# Fitting a Nanobody to Ribosomal Silencing Factor RsfS

## The starting design and how it sits

The target is ribosomal silencing factor RsfS from bacteria, a protein that binds the large ribosomal subunit and hinders its joining with the small one. The binder is a nanobody. Structures and outcomes alike are computed, not measured: each verdict on binding is read from the interface of a predicted structure.

Target sequence: MTVRLSAEHKARQAAQAALEKTAMDVMVLDVQRLSSVTDYFLVCSGKSTTHVQTISEAIREGLKAQGVRPLHAEGVAESGWVLLDYGDVLVHIFLEDTRLYYALERLWGDAPTLSLEA

Starting binder sequence: QVQLQESGGGLVQAGGSLRLSCAASGNILKLIIAGWYRQAPGKERELVASIVITGVALYADSVKGRFTISRDNAKNTVYLQMNSLKPEDTAVYYCAAIIMLEPEGDYDPPKIKLYWGQGTQVTVSS

Structure prediction before any mutation:
């Protein structure tokens, strides 16, 4: 019997998988008050398109090991952006750009962030 | 090279409606994330609504149920339908978008950048 994971647990597991692959600028945004359909955004960056691919694969495999698969995926690592849609969690992986990091904070600046303690 | 052009602002009576448009032009491969922000005199800029390429939308509490953000990916255009407008909605409204640019060469990776529009005034009279 498989226990269904909460949205927060899925978001934290995805963030941990990204951190284990040394993803940069990892943020989990609590968007429950801002969205009726998604509870969390995970945003992070990789240093190269190969690194973006590695982060994407780590997130997919980490959640798959717990019986969770994306509903939709878009983008490819070589384009500098990957989106993994788990329904209640939406994952964005960007090729690193310092200006992009600040832009994301301003776009969703009112959303609380989760603390990502080790 | 990429520009965001807002339109649809103006003066409207309380209870009325306006539709803002934000058209992105230039060498655009994808419009990944777009949003509308507003800044009233003497206040900080605040998020009004944003939309991800999948269609998932976020709304500020103050506009939920009254405003609807949407996008037309074929036209690289984002819309904000504003209904039941109140005087406190008076502000300059800015479009912002994270855009993936077409690469210059066949083997160059695409670049992703943030763009802002110049703003459009919305004034709601009581």
């Amino acid at each position: 019997m498989t226990v269904r994971l909460s949205a927060e647990h899925k978001a934290r597991q995805a963030a941990q998988a990204a951190l284990e692959k040394t993803a940069m600028d990892v943020m989990v945004l609590d968007v429950q008050r801002l969205s009726s359909v998604t509870d969390y955004f995970l945003v992070c960056s990789g240093k190269s398109t190969t690194h973006v691919q590695t982060i994407s694969e780590a997130i997919r495999e980490g959640l798959k090991a717990q019986g969770v698969r994306p509903l939709h995926a878009e983008g490819v690592a070589e384009s500098g952006w990957v989106l993994l849609d788990y329904g209640d969690v939406l994952v964005h992986i960007f090729l690193e750009d310092t200006r992009l990091y600040y832009a994301l904070e301003r776009l969703w600046g009112d959303a609380p962030t989760l603390s990502l303690e080790a | 090279q990429v520009q965001l052009q807002e339109s649809g602002g103006g003066l409207v009576q309380a209870g009325g409606s306006l539709r803002l448009s934000c058209a992105a032009s230039g060498n655009i491969l994808k419009l990944i994330i777009a949003g509308w922000y507003r800044q009233a005199p003497g206040k900080e800029r605040e998020l009004v609504a944003s939309i991800v390429i999948t269609g998932v939308a976020l709304y500020a509490d103050s506009v939920k149920g009254r405003f609807t953000i949407s996008r037309d990916n074929a036209k690289n255009t984002v819309y904000l339908q504003m209904n039941s407008l109140k005087p406190e909605d008076t502000a300059v409204y800015y479009c912002a978008a994270i855009i993936m640019l077409e690469p210059e060469g066949d083997y160059d990776p695409p670049k992703i950048k943030l763009y802002w529009g110049q703003g459009t005034q919305v004034t709601v009279s009581s």

Binder residues are numbered sequentially along the chain, not by an antibody scheme.

In the starting model, all three loops of the binder share the work. In CDR1, K30 and I32 lie against target W81, while I33 meets target W108. In CDR2, L58 has the broadest contact, nestling among target V31, L34, S35, F41 and W108. Nearby, V56 touches target V37, T54 touches L83, and Y59 pairs backbone to backbone with L34. In CDR3, I98 rests on target L100, L104 and L107, M100 on S79 and W81, and I112 on G80, F94 and L100. The framework adds a salt bridge from D61 to target R33.

The surface is thus largely greasy and aromatic, with a few polar and charged points. Each round below changes the running best, and a variant replaces it only if predicted to bind better. Try to guess each result from the description of the old contacts.

## I33→W/V56→L/I98→W

The first round enlarges three nonpolar residues: I33 on target W108, V56 on V37, and I98 on L100, L104 and L107. It is I33→W/V56→L/I98→W that is being evaluated, and the resulting binder is predicted to be much looser than the running best. The starting design stays. The model no longer places these residues reliably, so new contacts can't be read. A likely reason is bulk: tryptophan is far larger than isoleucine, and two are added at once.

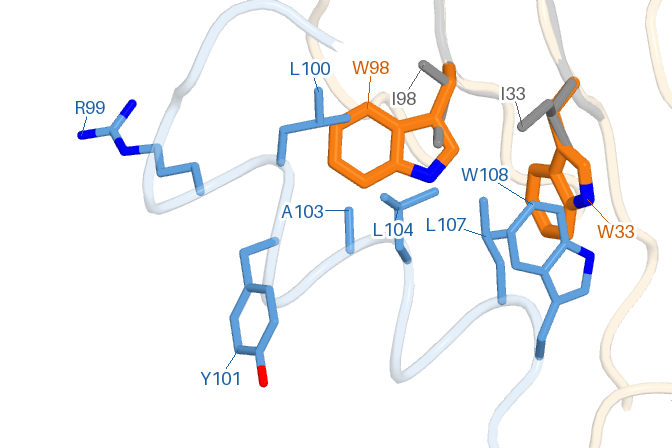
I33→W and I98→W laid onto the earlier pose, with the old side chains gray, the new ones orange and target residues, including L100, L104, L107 and W108, blue. Only one of the repeated predictions is pictured each time, with dashes for its possible hydrogen bonds; only those that persist from model to model count as bonds in the text.

## Y59→I/P110→K/L114→M

Here Y59 pairs with target L34 through its backbone, P110 rests on S79, and L114 touches A103. In this comparison the variant comes out equivalent to the running best, by prediction, and the starting design is kept. I59 retains the backbone pairing, K110 still rests on S79, and M114 reaches L107 as well as A103. The likely reason is that each swap preserves the contact that was there; Y59 in particular was contributing backbone, which a new side chain need not disturb.

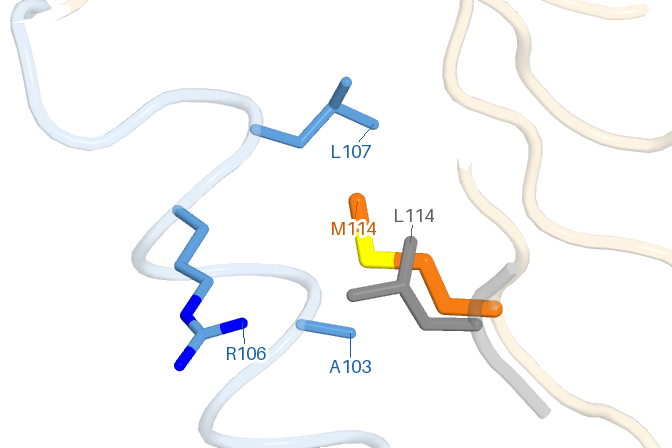
L114→M beside target A103, R106 and L107.

## V56→L/I112→V

V56 again sits on target V37, and I112 packs against G80, F94 and L100. Following V56→L/I112→V, the modelled complex with the target is much less stable, and the swaps are dropped. Neither residue has a dependable position in the new model. Both swaps are small and stay nonpolar, so greasiness alone is evidently not enough; the fit of size may matter, though the pair can't be separated.

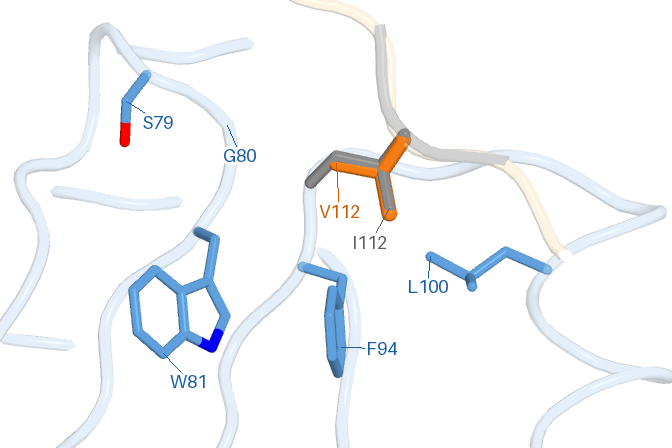
I112→V laid onto the earlier pose, near target S79, G80, W81, F94 and L100.

## S50→Y/L58→F/M100→Y

This round brings in three aromatic rings. S50 only grazes target W108, L58 fills its site among V31, L34, S35, F41 and W108, and M100 lies on S79 and W81. The triple swap likely makes the binder a looser one than the running best, by a plain margin, so the starting design remains. The new contacts are unresolved. Added bulk is a reasonable suspect, but which ring does the harm is unknown.

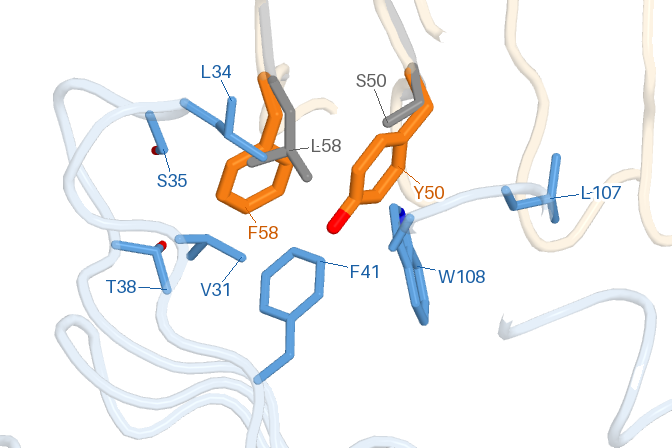
L58→F and S50→Y laid onto the earlier pose, among target residues including V31, L34, F41 and W108.

## V56→M/P109→H

V56 keeps its place on target V37, while P109 makes only slight contact with E78. The V56→M/P109→H variant is predicted to lose affinity for the target, plainly but not drastically. It is set aside. The model gives no trustworthy placement for either new residue. Methionine is longer than valine and may fit this site less well, but P109→H could equally be responsible.

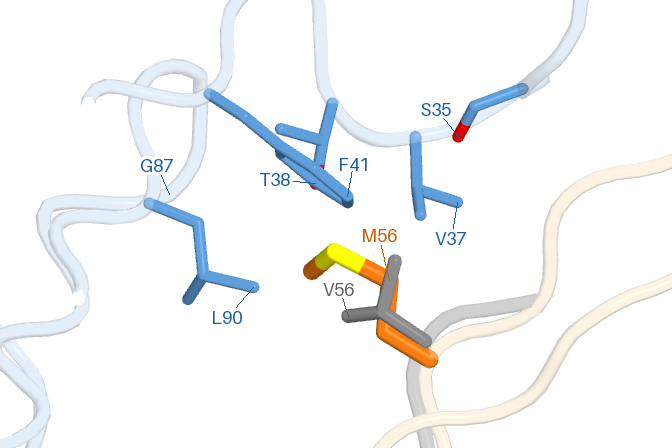
V56→M laid onto the earlier pose, near target S35, V37, T38, F41, G87 and L90.

## I33→G/L58→F

I33 covers target W108, and L58 occupies its site formed by V31, L34, S35, F41 and W108. The binder bearing I33→G/L58→F underperforms the running best by a wide margin in the predictions, and the starting design carries on. The new interface can't be read with confidence. Glycine has no side chain to cover W108, which probably contributes, alongside any cost of the phenylalanine.

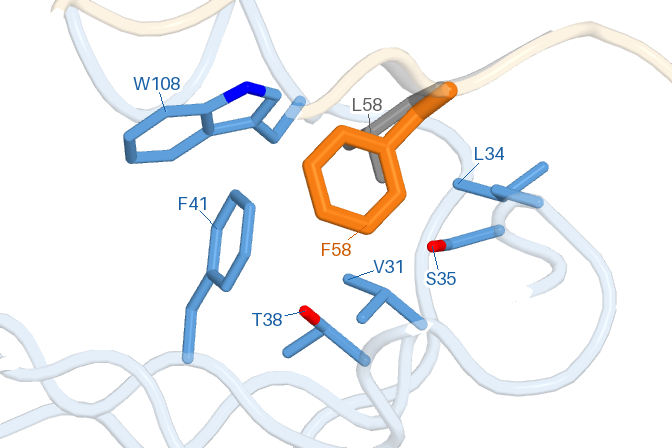
L58→F laid onto the earlier pose, among target V31, L34, S35, T38, F41 and W108.

## A57→Y/P109→R

Both positions start with little to lose: A57 grazes target L34 and S35, and P109 grazes E78. It is A57→Y/P109→R that is being evaluated, and the resulting binder is predicted to be tighter than the running best. It becomes the new running best. The backbone of Y57 hydrogen-bonds to S35, and the residue also bonds to S36 and packs on V37. R109 packs on L95, and V56 gains T38 and L90, while V52 gives up F41. Larger side chains probably turn glancing contacts into real ones, though the two swaps aren't tested apart.

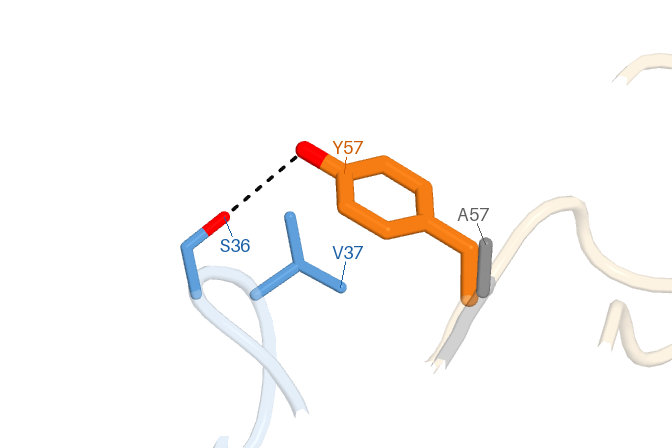
A57→Y beside target S36 and V37.

## I32→L/I98→N/L114→G

I32 lies on target W81, I98 on L100, L104 and L107, and L114 on A103 and L107. Compared with the running best, this variant comes out far worse in the computed ranking, so the Y57/R109 design stays. Its contacts are not reliably modelled. The likeliest reason is lost greasy surface: asparagine is polar and glycine has no side chain, where the target offers leucines and an alanine.

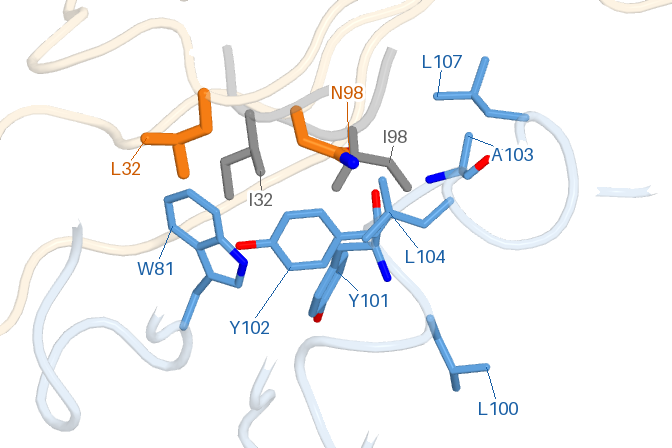
I98→N and I32→L near target residues including W81, L100, L104 and L107.

## V56→W/Y59→R

V56 now touches target V37, T38, F41 and L90, and Y59 still pairs with L34 through its backbone. Following V56→W/Y59→R, the complex is predicted to be much less stable, and the running best is unchanged. Neither new side chain can be placed with confidence. Tryptophan is much larger than valine at a site already contacted on several sides, so crowding is a fair inference; the effect of arginine is unclear.

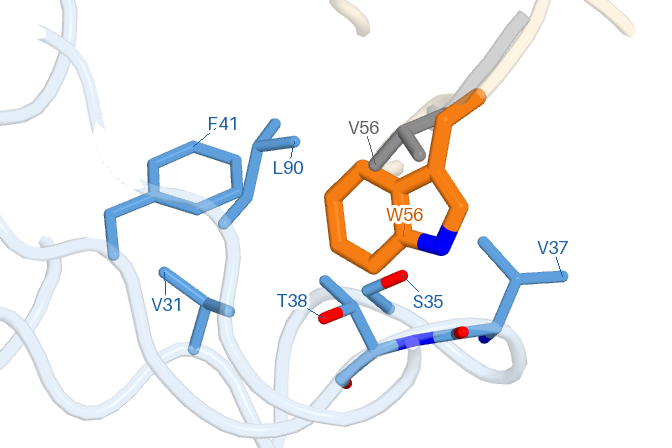
V56→W laid onto the earlier pose, near target V31, S35, V37, T38, F41 and L90.

## L58→I/I98→E

L58 holds its site among target V31, L34, S35, F41 and W108, and I98 packs on L100, L104 and L107. These swaps likely make the binder a far looser one than the running best, which therefore stands. No new contacts can be trusted. Glutamate would put a negative charge against three leucines, a poor match that probably weighs heavily, while the share owed to L58→I stays open.

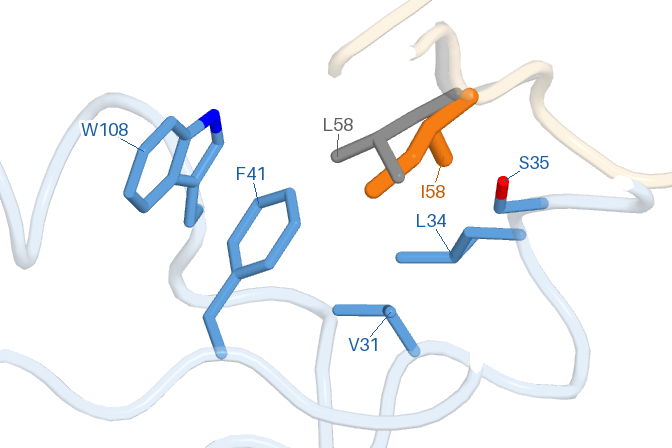
L58→I laid onto the earlier pose, among target V31, L34, S35, F41 and W108.

## I33→L/Y57→M

I33 packs on target H92 and W108. Y57 bonds to S35 and S36 and packs on V37. The I33→L/Y57→M variant is predicted to lose much of its affinity for the target, and it is not kept. The model leaves both positions uncertain. Methionine lacks tyrosine's hydroxyl group, so the bond to S36 is probably lost; I33→L is a subtler change whose effect can't be isolated.

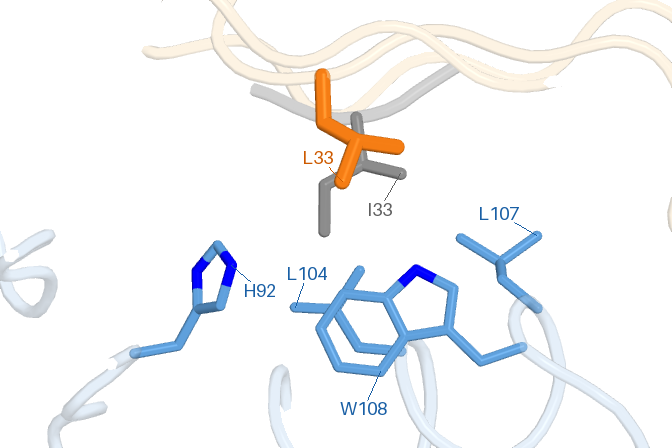
I33→L near target H92, L104, L107 and W108.

## L58→F/P110→E

L58 again packs among target V31, L34, S35, F41 and W108, and P110 rests on S79. The binder bearing L58→F/P110→E is predicted to fall far short of the running best, which is retained. The altered contacts are too uncertain to describe. The bulkier ring at position 58 may be to blame, but the negative charge at 110 arrives with it and could matter too.

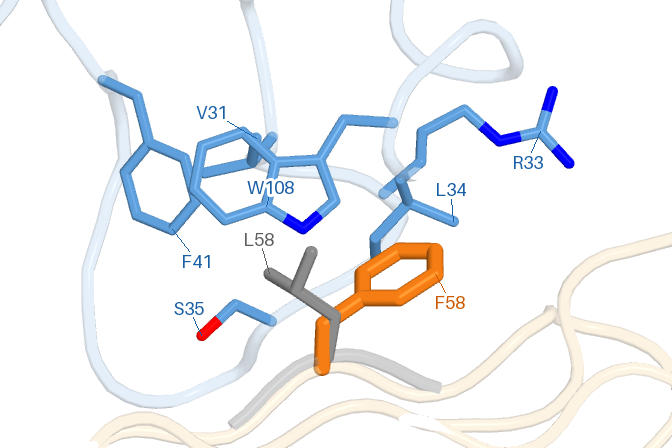
L58→F laid onto the earlier pose, among target V31, R33, L34, S35, F41 and W108.

## V52→N/T54→N/Y57→L

All three swaps fall in CDR2. V52 packs on target L90, T54 on L83, and Y57 bonds to S35 and S36 while packing on V37. It is this triple swap that is being evaluated, and the resulting binder is predicted to be much looser than the running best, which holds its place. The replacements have no settled pose. Polar asparagine is a poor partner for L90 and L83, a likely part of the loss.

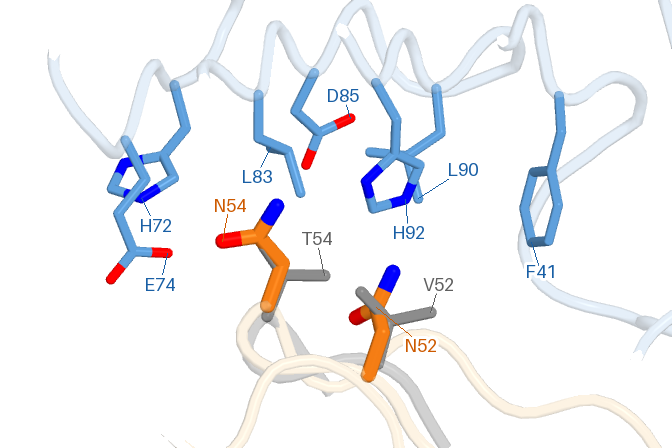
T54→N and V52→N laid onto the earlier pose, near target residues including F41, L83 and L90.

## I98→L/M100→Q

I98 packs on target L100, L104 and L107, and M100 lies on S79 and W81. In the computed comparison this variant is better than the running best and replaces it. L98 now packs on F94 and L100, and the side chain of Q100 hydrogen-bonds to the backbone of S79. Elsewhere, the backbone of L47 gains a bond to D110. Position 98 stays greasy while 100 gains a polar contact, a plausible basis for the gain, though the credit can't be divided.

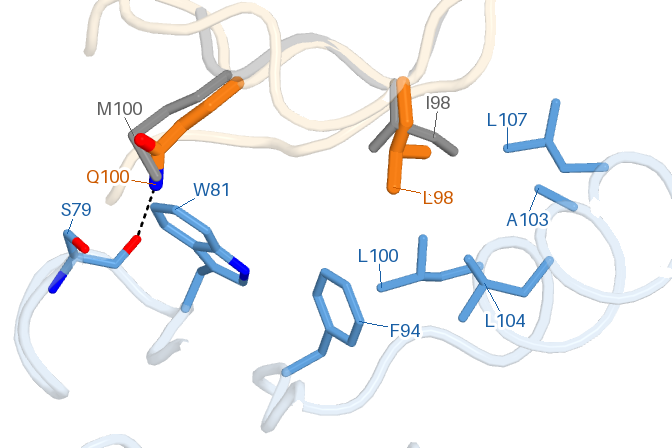
I98→L and M100→Q near target residues including S79, W81, F94 and L100.

## K30→T/V56→L/L114→V

K30 now forms a salt bridge with target E74, V56 packs on T38, F41 and L90, and L114 packs on A103 and L107. Following these swaps, the modelled complex is much less stable, and the running best is unaltered. The new arrangement is not defined well enough to interpret. Threonine carries no charge and can't replace the salt bridge, which probably accounts for some of the loss.

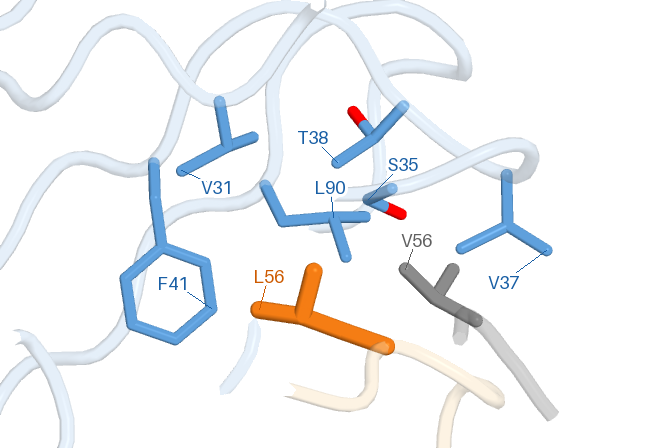
V56→L near target V31, S35, V37, T38, F41 and L90.

## T54→N/E102→R

T54 packs on target L83, while E102 has no lasting contact with the target. The T54→N/E102→R variant is predicted to lose a great deal of affinity, and it is discarded. Neither residue is modelled clearly. Asparagine lacks threonine's methyl group and is a weaker match for a leucine, but that seems a small change for so large a drop, and the contacts don't explain the rest.

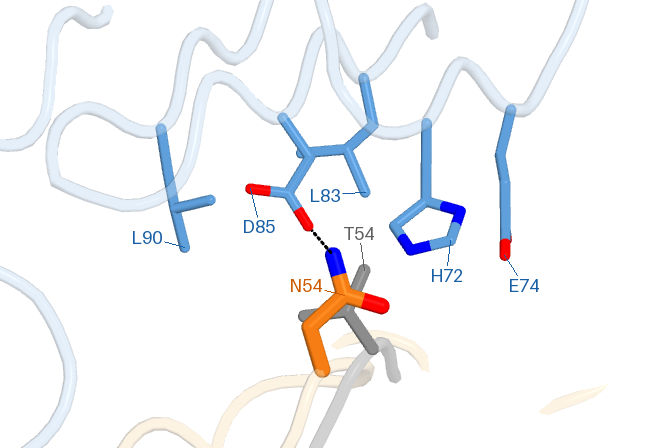
T54→N near target H72, E74, L83, D85 and L90.

## Q100→T/Y107→D/K113→P

The side chain of Q100 bonds to the backbone of target S79; Y107 and K113 have no steady contact with the target. The binder bearing these three swaps outperforms the running best in the predictions and takes its place. T100 trades the bond to S79 for packing on W81. V52 also reaches H92, and P110 reaches T49 and L95. D107 and P113 still touch nothing steadily, so the contacts don't show what either contributes.

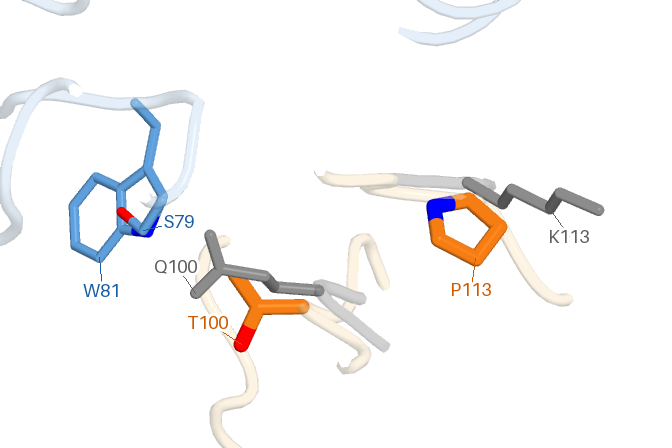
Q100→T and K113→P, with target S79 and W81.

## The final design

The last variant is the overall best: the starting design with A57→Y, I98→L, M100→T, Y107→D, P109→R and K113→P. It is predicted to bind far better than the start, with moderate confidence in its modelled interface.

Final binder sequence: QVQLQESGGGLVQAGGSLRLSCAASGNILKLIIAGWYRQAPGKERELVASIVITGVYLYADSVKGRFTISRDNAKNTVYLQMNSLKPEDTAVYYCAALITLEPEGDDDRPKIPLYWGQGTQVTVSS

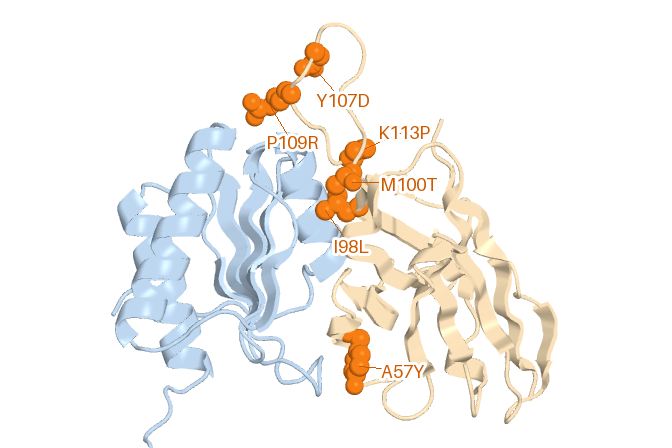
The whole final complex, with the target pale blue, the binder pale orange and the side chains that differ from the start shown as orange spheres.

## What this target wants from a binder

The predictions favor a greasy core of well-fitted side chains. At binder position 58, leucine suits the site formed by target V31, L34, S35, F41 and W108; every variant with phenylalanine or isoleucine there scores lower. At 56, valine is favored over leucine, methionine and tryptophan, all larger. At 33, isoleucine is favored beside W108 over tryptophan, glycine and leucine. All these swaps came with others, so the lessons are strong suspicions rather than isolated effects.

CDR3 should offer nonpolar side chains to the target helix holding L100, A103, L104 and L107. Position 98 accepts leucine in a winning combination, whereas tryptophan, asparagine and glutamate appear only in losing ones. Position 114 tolerates methionine, while glycine and valine occur only in losing sets. Position 100 is more flexible: glutamine and threonine both appear in improved designs, tyrosine in a weaker one.

Around this core, polar and charged groups help where they have a partner. Tyrosine at 57 can bond to S35 and S36 and pack on V37, arginine at 109 reaches L95 and the backbone of E96, and D61 pairs with target R33. Valine at 52 and threonine at 54 are best left alone, since asparagine there appears only in losing sets.

What to avoid, then, is extra bulk at 56 and 58, and polar or charged groups facing the leucines near 98. The safer places to explore are positions that begin with slight contacts, as 57 and 109 did.